The target is the STAS/SEC14 domain-containing protein from Oceanicoccus.

Target sequence: MAFKLEWSGKTVSCHWSGVVKGHDLVTANRLIHSDARFDDLRYMLFLMADIEQVDVTIEDVEKLAAMGIGAAKSNSSLRCATVSTDDDWYGLSSFYQMHMDEAAGPSWSLGLFKTREAAEEWLFDECFI

Starting binder, the first parent: NTRPYKNFVEFIARVYSKDPGKYSKEQYAEALNTGMKLTRKAIKEVKSEKERKELEEFLQLLKELYEIIVG

The two are predicted to dock like this:
Amino acid sequence: MAFKLEWSGKTVSCHWSGVVKGHDLVTANRLIHSDARFDDLRYMLFLMADIEQVDVTIEDVEKLAAMGIGAAKSNSSLRCATVSTDDDWYGLSSFYQMHMDEAAGPSWSLGLFKTREAAEEWLFDECFI
Amino acid sequence: NTRPYKNFVEFIARVYSKDPGKYSKEQYAEALNTGMKLTRKAIKEVKSEKERKELEEFLQLLKELYEIIVG
């Protein structure tokens, strides 16, 4: 399995490993957005530092962005951090972020980090909460 | 299906034209480099010559956007 979800309080962490495909990203996001806990969720952390390979298309990212735009209407308070050392993930995340920010309606706070420590510092910073 | 690649080109162009300073040059470069990489992959994988020519056109537009925004 390319990912594992871990729910703790108002945080969901998604631990990625192996080969990550577009359908895995879509599935993970659907599981999170459709969970009964989603309406009260505050923090989302995608941990991608340990992946072997990414196999994702532009169409996959557009689909993920459309899902995020819809989900933000149900929960506009979410802060989302992605941890990756791969420039391709930074590019995909940048494109996703632009889609969320440019959409009409609420947007999430999104952050991109090279380490989990930096991501958690940003996610739980009182200045941003 | 080449529509997502066209949408990507148009999206980046629209975002930049609307507010060039909203995102850093590094953010644009990351998105454009990834978009070009994925478009090159699609060019190698498509079976339709019509679709390949469309994707090649979109790749060229991305290169031009890169020069304008990042260059």
């Amino acid at each position: 399995m390319a990912f594992k979800l871990e729910w703790s309080g108002k945080t969901v962490s998604c631990h990625w490993s192996g080969v990550v495909k577009g359908h895995d990203l879509v599935t993970a996001n659907r599981l999170i957005h459709s969970d009964a806990r989603f309406d009260d969720l505050r923090y989302m952390l995608f941990l991608m530092a340990d992946i072997e390979q990414v196999d994702v298309t532009i169409e996959d990212v557009e689909k993920l962005a459309a899902m995020g735009i819809g989900a933000a209407k149900s929960n506009s308070s979410l802060r989302c951090a992605t941890v990756s050392t791969d420039d391709d993930w930074y590019g995909l995340s940048s494109f996703y972020q632009m889609h969320m920010d440019e959409a009409a309606g609420p947007s999430w706070s999104l952050g991109l980090f090279k380490t989990r420590e930096a991501a958690e510092e940003w996610l739980f910073d009182e200045c941003f909460i | 299906n080449t529509r997502p690649y066209k949408n990507f080109v148009e999206f980046i162009a629209r975002v930049y034209s609307k507010d060039p300073g909203k995102y850093s040059k590094e953010q644009y470069a990351e998105a454009l480099n990834t978009g070009m990489k994925l478009t090159r992959k699609a060019i190698k994988e498509v079976k339709s010559e019509k679709e390949r020519k469309e994707l090649e056109e979109f790749l060229q537009l991305l290169k031009e956007l890169y020069e304008i925004i990042v260059g």

All structures and binding effects on this page come from computation, and none has been measured.

### E30D + K50E + F58D

In simulations of the complex with the target, the E30D + K50E + F58D mutant is predicted to bind more favorably than the parent. Position 30 is on the binder's helix 2, where the glutamate rests against the target's Y90 and hydrogen-bonds to its S94. The shorter aspartate keeps the Y90 contact but loses the hydrogen bond. Positions 50 and 58, on helix 3, have no steady target contact before or after. Elsewhere, the binder's I12 gains contact with the target's F95, and the binder's Y23 switches its hydrogen bond from the target's E102 to D101. The contacts don't clearly explain the gain, and the three replacements can't be separated. All three are carried into the new parent.

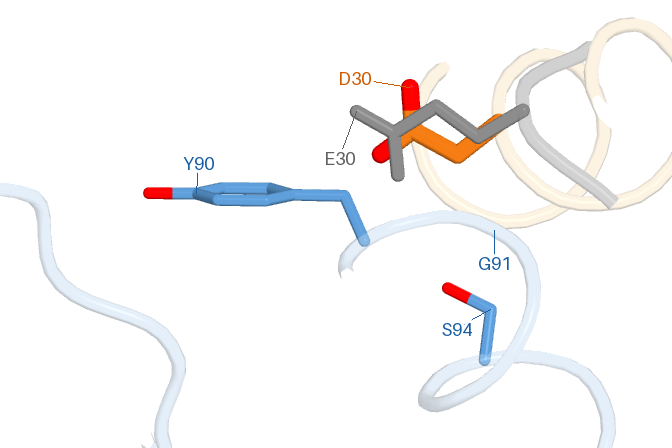
Close-up of E30D, with the old side chain in gray, the new one in orange and the target's Y90, G91 and S94 in blue. Dashes in these pictures mark polar contacts in a single prediction; some don't hold up in repeat predictions, and the text doesn't count them.

### Y5V + F11E

Entry for the Y5V + F11E mutant. Predicted verdict: impaired binder. Both positions are on helix 1. Y5 sits on the target's I58, and the smaller valine still does. F11 lies against the target's F95, M98 and H99; glutamate loses F95 and only grazes M98, H99 and E102. A likely reason is that a charged side chain suits this largely nonpolar patch poorly, and E102 beside it is also negative. The pair was tried together, so the share of each is open. The parent stays.

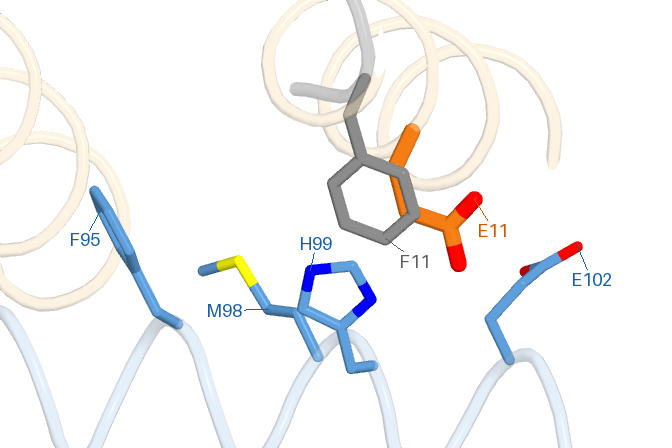
Close-up of F11E, with the target's F95, M98, H99 and E102.

### F8Y + Y23E

The F8Y + Y23E mutant will presumably show far weaker predicted binding than the parent. In the parent, F8 on helix 1 rests against the target's I58 and F95, while Y23, in the loop after helix 1, touches M98 and D101 and hydrogen-bonds to D101. The model finds no reliable placement for this mutant, so its new contacts can't be read. Glutamate at 23 would put a negative charge near the target's acidic D101 and E102, which may contribute, but F8Y is not ruled out. The parent is kept.

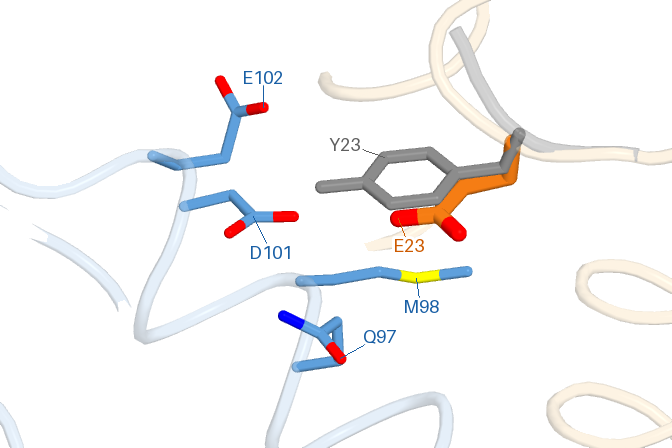
Close-up of Y23E, with the variant laid onto the earlier design's pose and the target's Q97, M98, D101 and E102 drawn.

### Y23V + D30P

The binder with Y23V + D30P should, by prediction, bind the target far less avidly than the parent. Y23 contributes its ring contact with the target's M98 and D101 and its hydrogen bond to D101; D30 contributes contact with Y90. Again the mutant has no dependable predicted position. Valine is nonpolar but lacks the ring's size, and proline tends to disturb a helix such as helix 2. Either could be at fault, and the pair can't tell them apart. Neither replacement is kept.

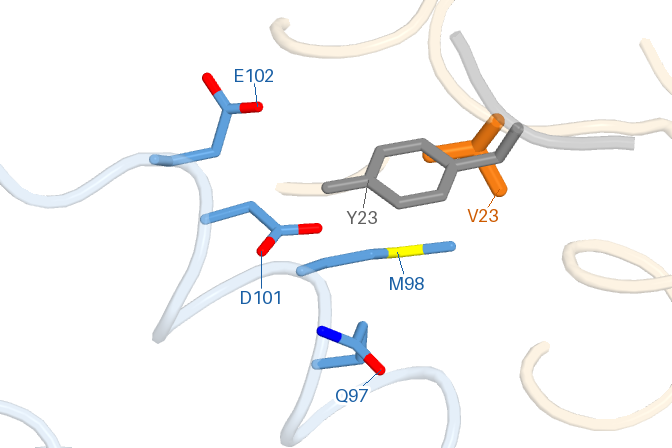
Close-up of Y23V, with the variant laid onto the earlier design's pose and the target's Q97, M98, D101 and E102 drawn.

### D30S + A31H

When D30S + A31H is modeled, the predicted complex with the target is strongly destabilized. These neighbors are on helix 2. D30 touches the target's Y90, and serine has no steady contact there. A31 makes only light contact with the target's G91, S94, F95 and M98, whereas histidine ends up against I58 because the whole binder sits differently. Histidine is much bulkier than alanine, which may be what the original placement can't accommodate. The parent is unchanged.

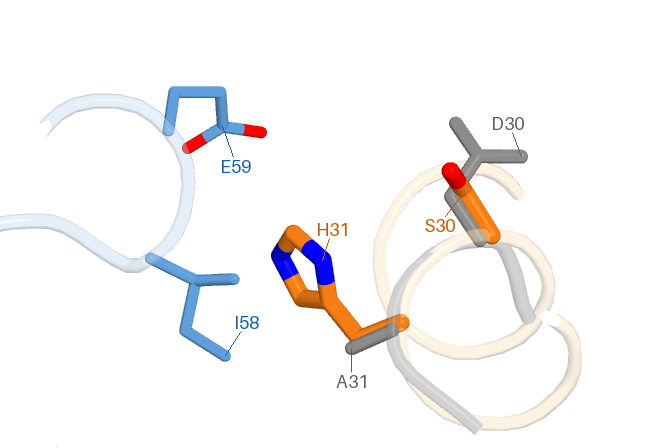
Close-up of D30S and A31H, with the old binder laid onto the new pose and the target's I58 and E59 drawn.

### A29G + T34A + E50K

In simulations of the complex with the target, the A29G + T34A + E50K mutant is predicted to bind about as favorably as the parent. T34, on helix 2, lies against the target's G91 and L92, and alanine keeps both contacts. Positions 29 and 50 have no steady target contact in either version, and E50K simply restores the starting lysine. The binder's D30 loses its contact with the target's Y90, at no visible net cost. The likely reason for the small effect is that the threonine's hydroxyl adds little here. The parent stays as it was.

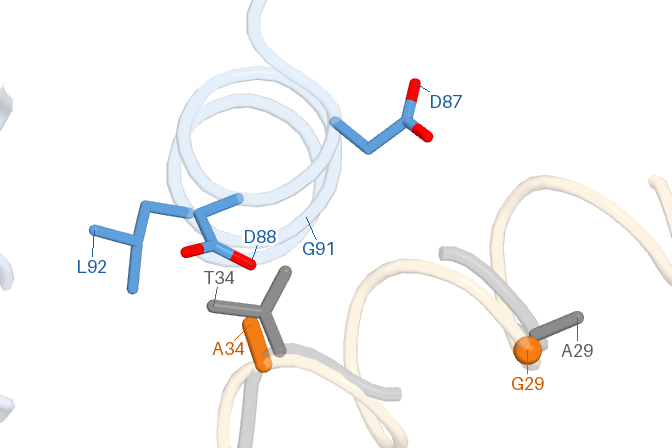
Close-up of A29G and T34A, with the target's D87, D88, G91 and L92.

### V15L + Y28E

Entry for the V15L + Y28E mutant. Predicted verdict: severely impaired binder. V15 on helix 1 touches the target's E102, and Y28 on helix 2 rests on M98. No trustworthy pose emerges for the mutant, so what replaces these contacts is unknown. Exchanging an aromatic ring for a charged glutamate beside a methionine is a plausible cause, though V15L came along with it and can't be cleared. Both positions keep their parent residues.

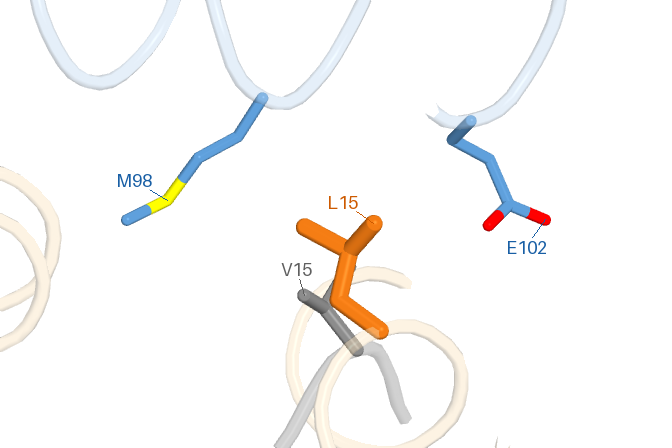
Close-up of V15L, with the target's M98 and E102.

### F8S + L38Y

The F8S + L38Y mutant will presumably show far weaker predicted binding than the parent. F8 covers the target's I58 and F95, and L38 on helix 2 also reaches I58. Serine keeps only F95. Tyrosine at 38 moves off I58 to T57 and hydrogen-bonds to the backbone of V56. The binder's F11 also loses F95. Both replacements thus give up I58, and the likely loss of nonpolar burial there is not made good by the new hydrogen bond. The parent is retained.

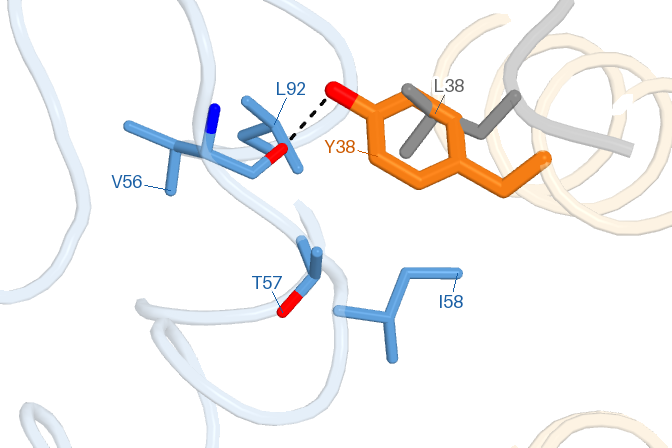
Close-up of L38Y, with the target's V56, T57, I58 and L92.

### F8I + K37Y

The binder with F8I + K37Y should, by prediction, bind the target far less avidly than the parent. In the parent, F8 meets the target's I58 and F95, while K37 on helix 2 forms a salt bridge with D88. The mutant's placement is too uncertain to show any new contacts. Tyrosine has no positive charge to pair with D88, which is one possible reason; isoleucine is still nonpolar but has no ring, and its part remains unresolved. The parent carries on.

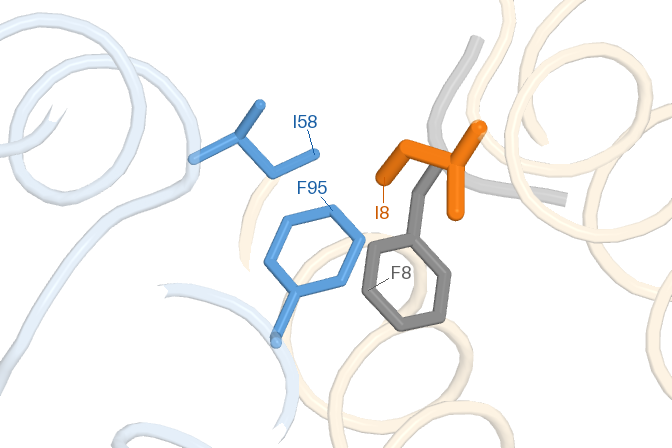
Close-up of F8I, with the target's I58 and F95.

### F11I + Y23S

When F11I + Y23S is modeled, the predicted complex with the target is strongly destabilized. F11 lies among the target's F95, M98 and H99, and Y23 covers M98 and D101. Both rings are removed at once, and the model offers no pose to rely on. Since both residues touch M98, the loss of aromatic surface around it is a reasonable explanation, without showing which replacement matters more. Neither goes forward.

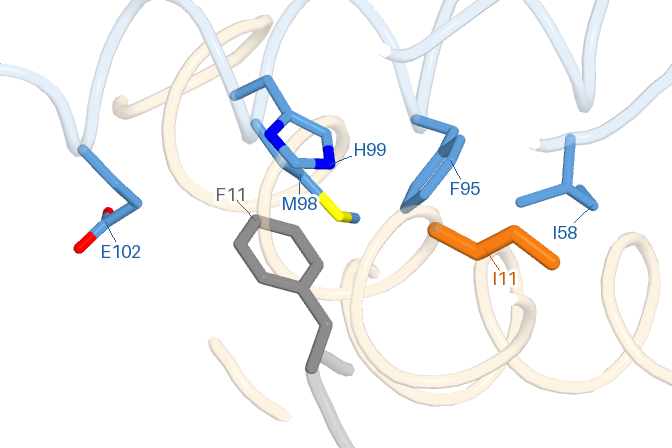
Close-up of F11I, with the variant laid onto the earlier design's pose and the target's I58, F95, M98, H99 and E102 drawn.

### F11Y + Q27H

In simulations of the complex with the target, the F11Y + Q27H mutant is predicted to bind far less favorably than the parent. On paper it looks well connected. Y11 keeps the target's F95, M98 and H99, adds E102 and hydrogen-bonds to the backbone of M98. On helix 2, Q27 only grazes S94 and M98, while H27 rests on S94 and hydrogen-bonds to its backbone. Against that, the binder's I12 loses F95 and Y23 loses its contact with D101. These small losses don't account for so large a drop, and the contacts leave it unexplained. The parent stays.

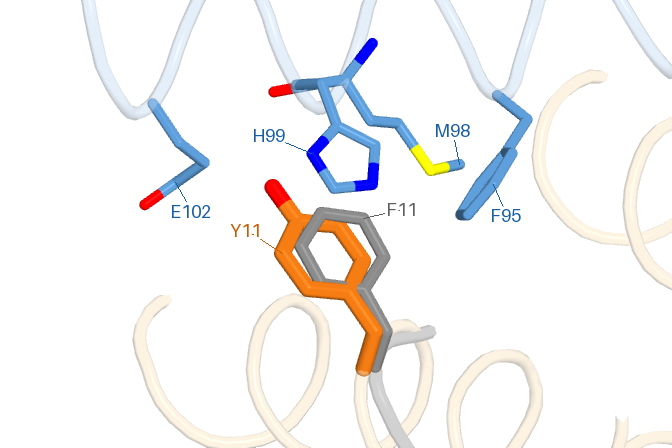
Close-up of F11Y, with the target's F95, M98, H99 and E102.

### K18H + K22Y

Entry for the K18H + K22Y mutant. Predicted verdict: severely impaired binder. K18 on helix 1 and K22 in the following loop both form salt bridges with the target's E102. Histidine at 18 has no steady contact, and tyrosine at 22 makes only slight contact with D101 and P106. The binder's F11 gains contact with E102. The likely reason is the loss of positive charge facing an acidic site, with the two lysines' shares unknown. Both lysines remain in the parent.

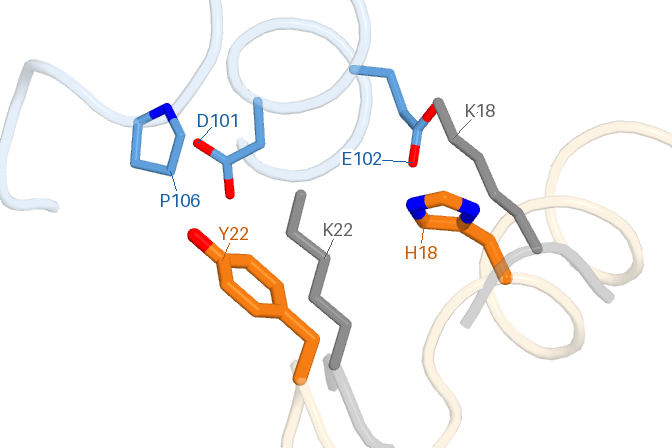
Close-up of K18H and K22Y, with the target's D101, E102 and P106.

### F8I + K22E + K37S

The F8I + K22E + K37S mutant will presumably show far weaker predicted binding than the parent. I8 keeps both of F8's contacts, the target's I58 and F95. E22 loses the salt bridge with E102 and sits near D101, a like charge. S37 only skims D88, where K37 had a salt bridge. The binder's R14 gains a salt bridge with E102, and T34 hydrogen-bonds to the backbone of D88. The lost and reversed charges are the likelier cause, though F8I can't be excluded. The parent is unchanged.

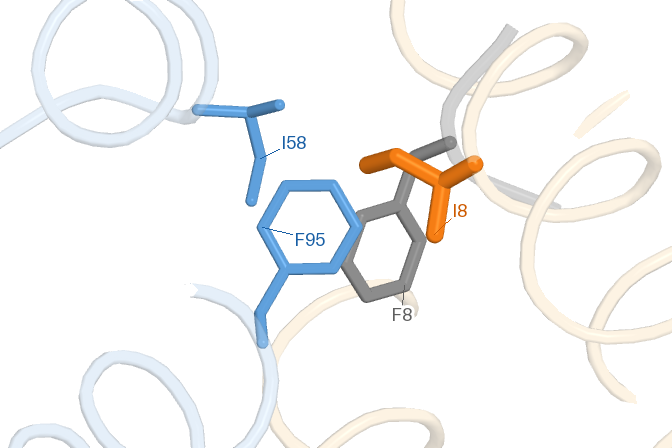
Close-up of F8I, with the target's I58 and F95.

### A31L + K37A

The binder with A31L + K37A should, by prediction, bind the target less avidly than the parent. L31 makes fuller contact with the target's F95 and M98 than alanine did. A37, however, has no steady contact, so the salt bridge with D88 is gone. The binder's I12 also loses F95, and Y23 moves its hydrogen bond from D101 to E102. The missing charge pair probably outweighs the added nonpolar contact, but the replacements weren't tried separately. The parent stays.

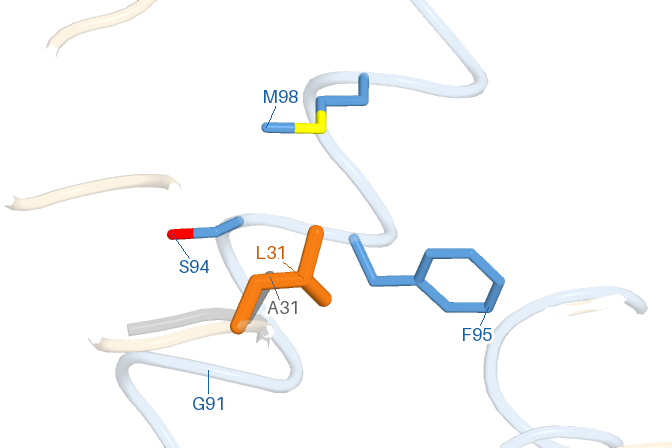
Close-up of A31L, with the target's G91, S94, F95 and M98.

### Y23F + T34V

When Y23F + T34V is modeled, the predicted complex with the target is strongly stabilized relative to the parent. F23 gives up the hydrogen bond to the target's D101 but keeps M98 and D101 and adds Q97. V34 holds G91 and L92 and adds D88. Around them, the binder's R14 gains a salt bridge with E102 while K22 loses its own. Two less polar side chains at a largely nonpolar surface offer a likely reason, with the credit shared between them. Both are carried into the new parent.

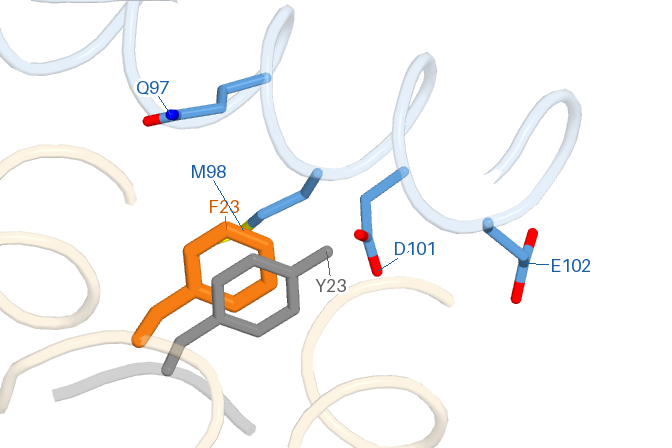
Close-up of Y23F, with the target's Q97, M98, D101 and E102.

### Q27V + V34W

In simulations of the complex with the target, the Q27V + V34W mutant is predicted to bind more favorably than the parent. Q27 hydrogen-bonds to the target's Q97; valine drops that and rests on S94 instead. V34 touches D88, G91 and L92, and tryptophan keeps all of them while reaching T57, I58, V61 and F95. The large aromatic surface is the likely source of the gain, although Q27V is not isolated from it. Both replacements join the parent.

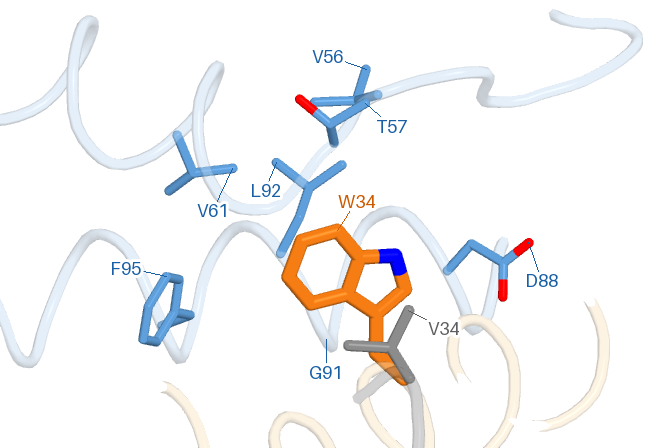
Close-up of V34W, with the target's V56, T57, V61, D88, G91, L92 and F95.

### Y28T + D30F

Entry for the Y28T + D30F mutant. Predicted verdict: impaired binder. Y28 rests on the target's M98, which the smaller threonine only brushes. F30 keeps D30's contact with Y90. Nearby, the salt bridges from the binder's R14 to E102 and from K22 to D101 disappear, though K22 now hydrogen-bonds to the backbone of D101. The lost ring at 28 and the lost charge pairs both fit the result, and the contacts don't rank them. The parent is kept.

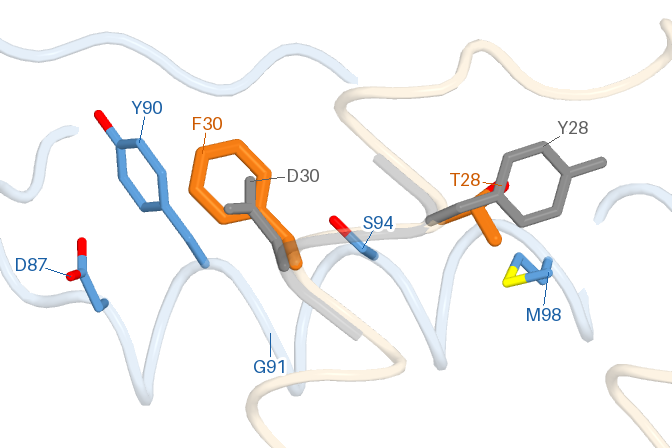
Close-up of Y28T and D30F, with the target's D87, Y90, G91, S94 and M98.

### F8M + Y28F

The F8M + Y28F mutant will presumably show predicted binding about on par with the parent. M8 keeps the target's I58 and F95, and F28 keeps M98. The binder's P4, I12 and A31 pick up contacts with E59, F95 and F95 respectively, without a visible net benefit. The likely reason is that both replacements preserve large, nonpolar side chains, and that the tyrosine's hydroxyl matters little at 28. The parent stays.

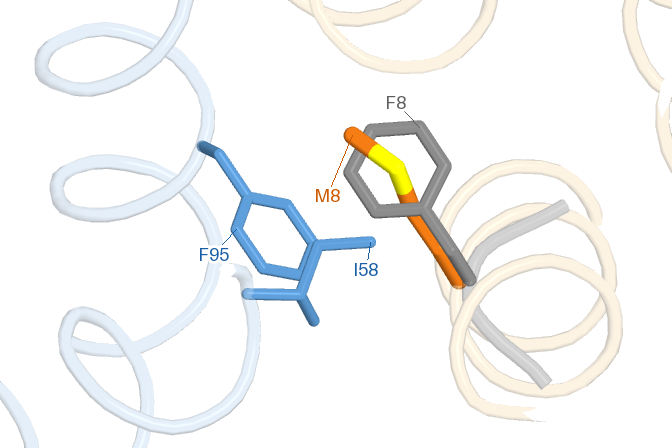
Close-up of F8M, with the target's I58 and F95.

### The final binder

The last parent is the overall best: the starting design with Y23F, Q27V, E30D, T34W, K50E and F58D, predicted to bind far better than the start.

Final binder: NTRPYKNFVEFIARVYSKDPGKFSKEVYADALNWGMKLTRKAIKEVKSEEERKELEEDLQLLKELYEIIVG

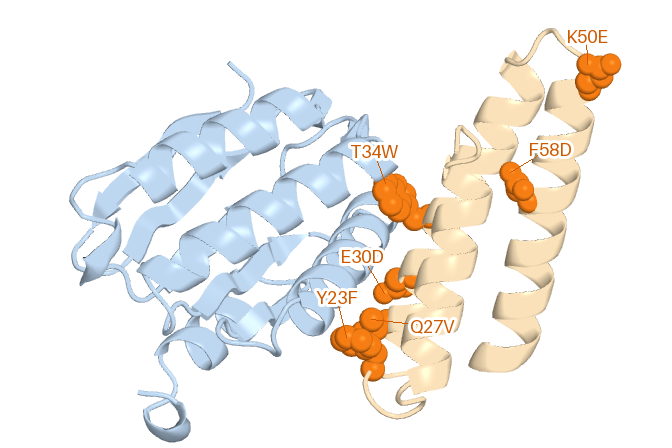
The whole final complex, with the target in pale blue, the binder in pale orange and the side chains that differ from the start as orange spheres.

### What this target wants from a binder

The predictions favor a nonpolar, mostly aromatic core on the binder's first two helices and the loop between them, framed by positive charge. Nearly every replacement was tried in company, so these lessons are tendencies rather than isolated effects.

Position 34 faces the target's G91 and L92. Alanine does about as well as threonine there, while valine and then tryptophan each appear in a mutant predicted to improve. Large and nonpolar seems best. Position 23, beside M98 and D101, favors phenylalanine; glutamate, valine and serine all appear in mutants predicted to fare far worse.

Position 11, against F95, M98 and H99, is best left as phenylalanine, since glutamate, isoleucine and even tyrosine accompany predicted losses. Position 8, over I58 and F95, seems to accept methionine, but tyrosine, serine and isoleucine come with large losses. Position 28, on M98, appears to take phenylalanine as readily as tyrosine, whereas threonine and glutamate go with poorer predictions. Leucine at 38 is worth keeping for its contact with I58.

Lysines at 18, 22 and 37 suit the target's acidic E102, D101 and D88. Every mutant that removes one is predicted to bind worse, so neutral or negative side chains there are best avoided. Position 31 is safest as alanine: histidine comes with a shifted pose, and leucine with a loss that may belong to its partner. At position 30, aspartate is the safe choice, and proline, serine and phenylalanine all appear in mutants with poorer predictions. Positions 50 and 58 lie away from the target, and nothing here shows that they affect binding directly.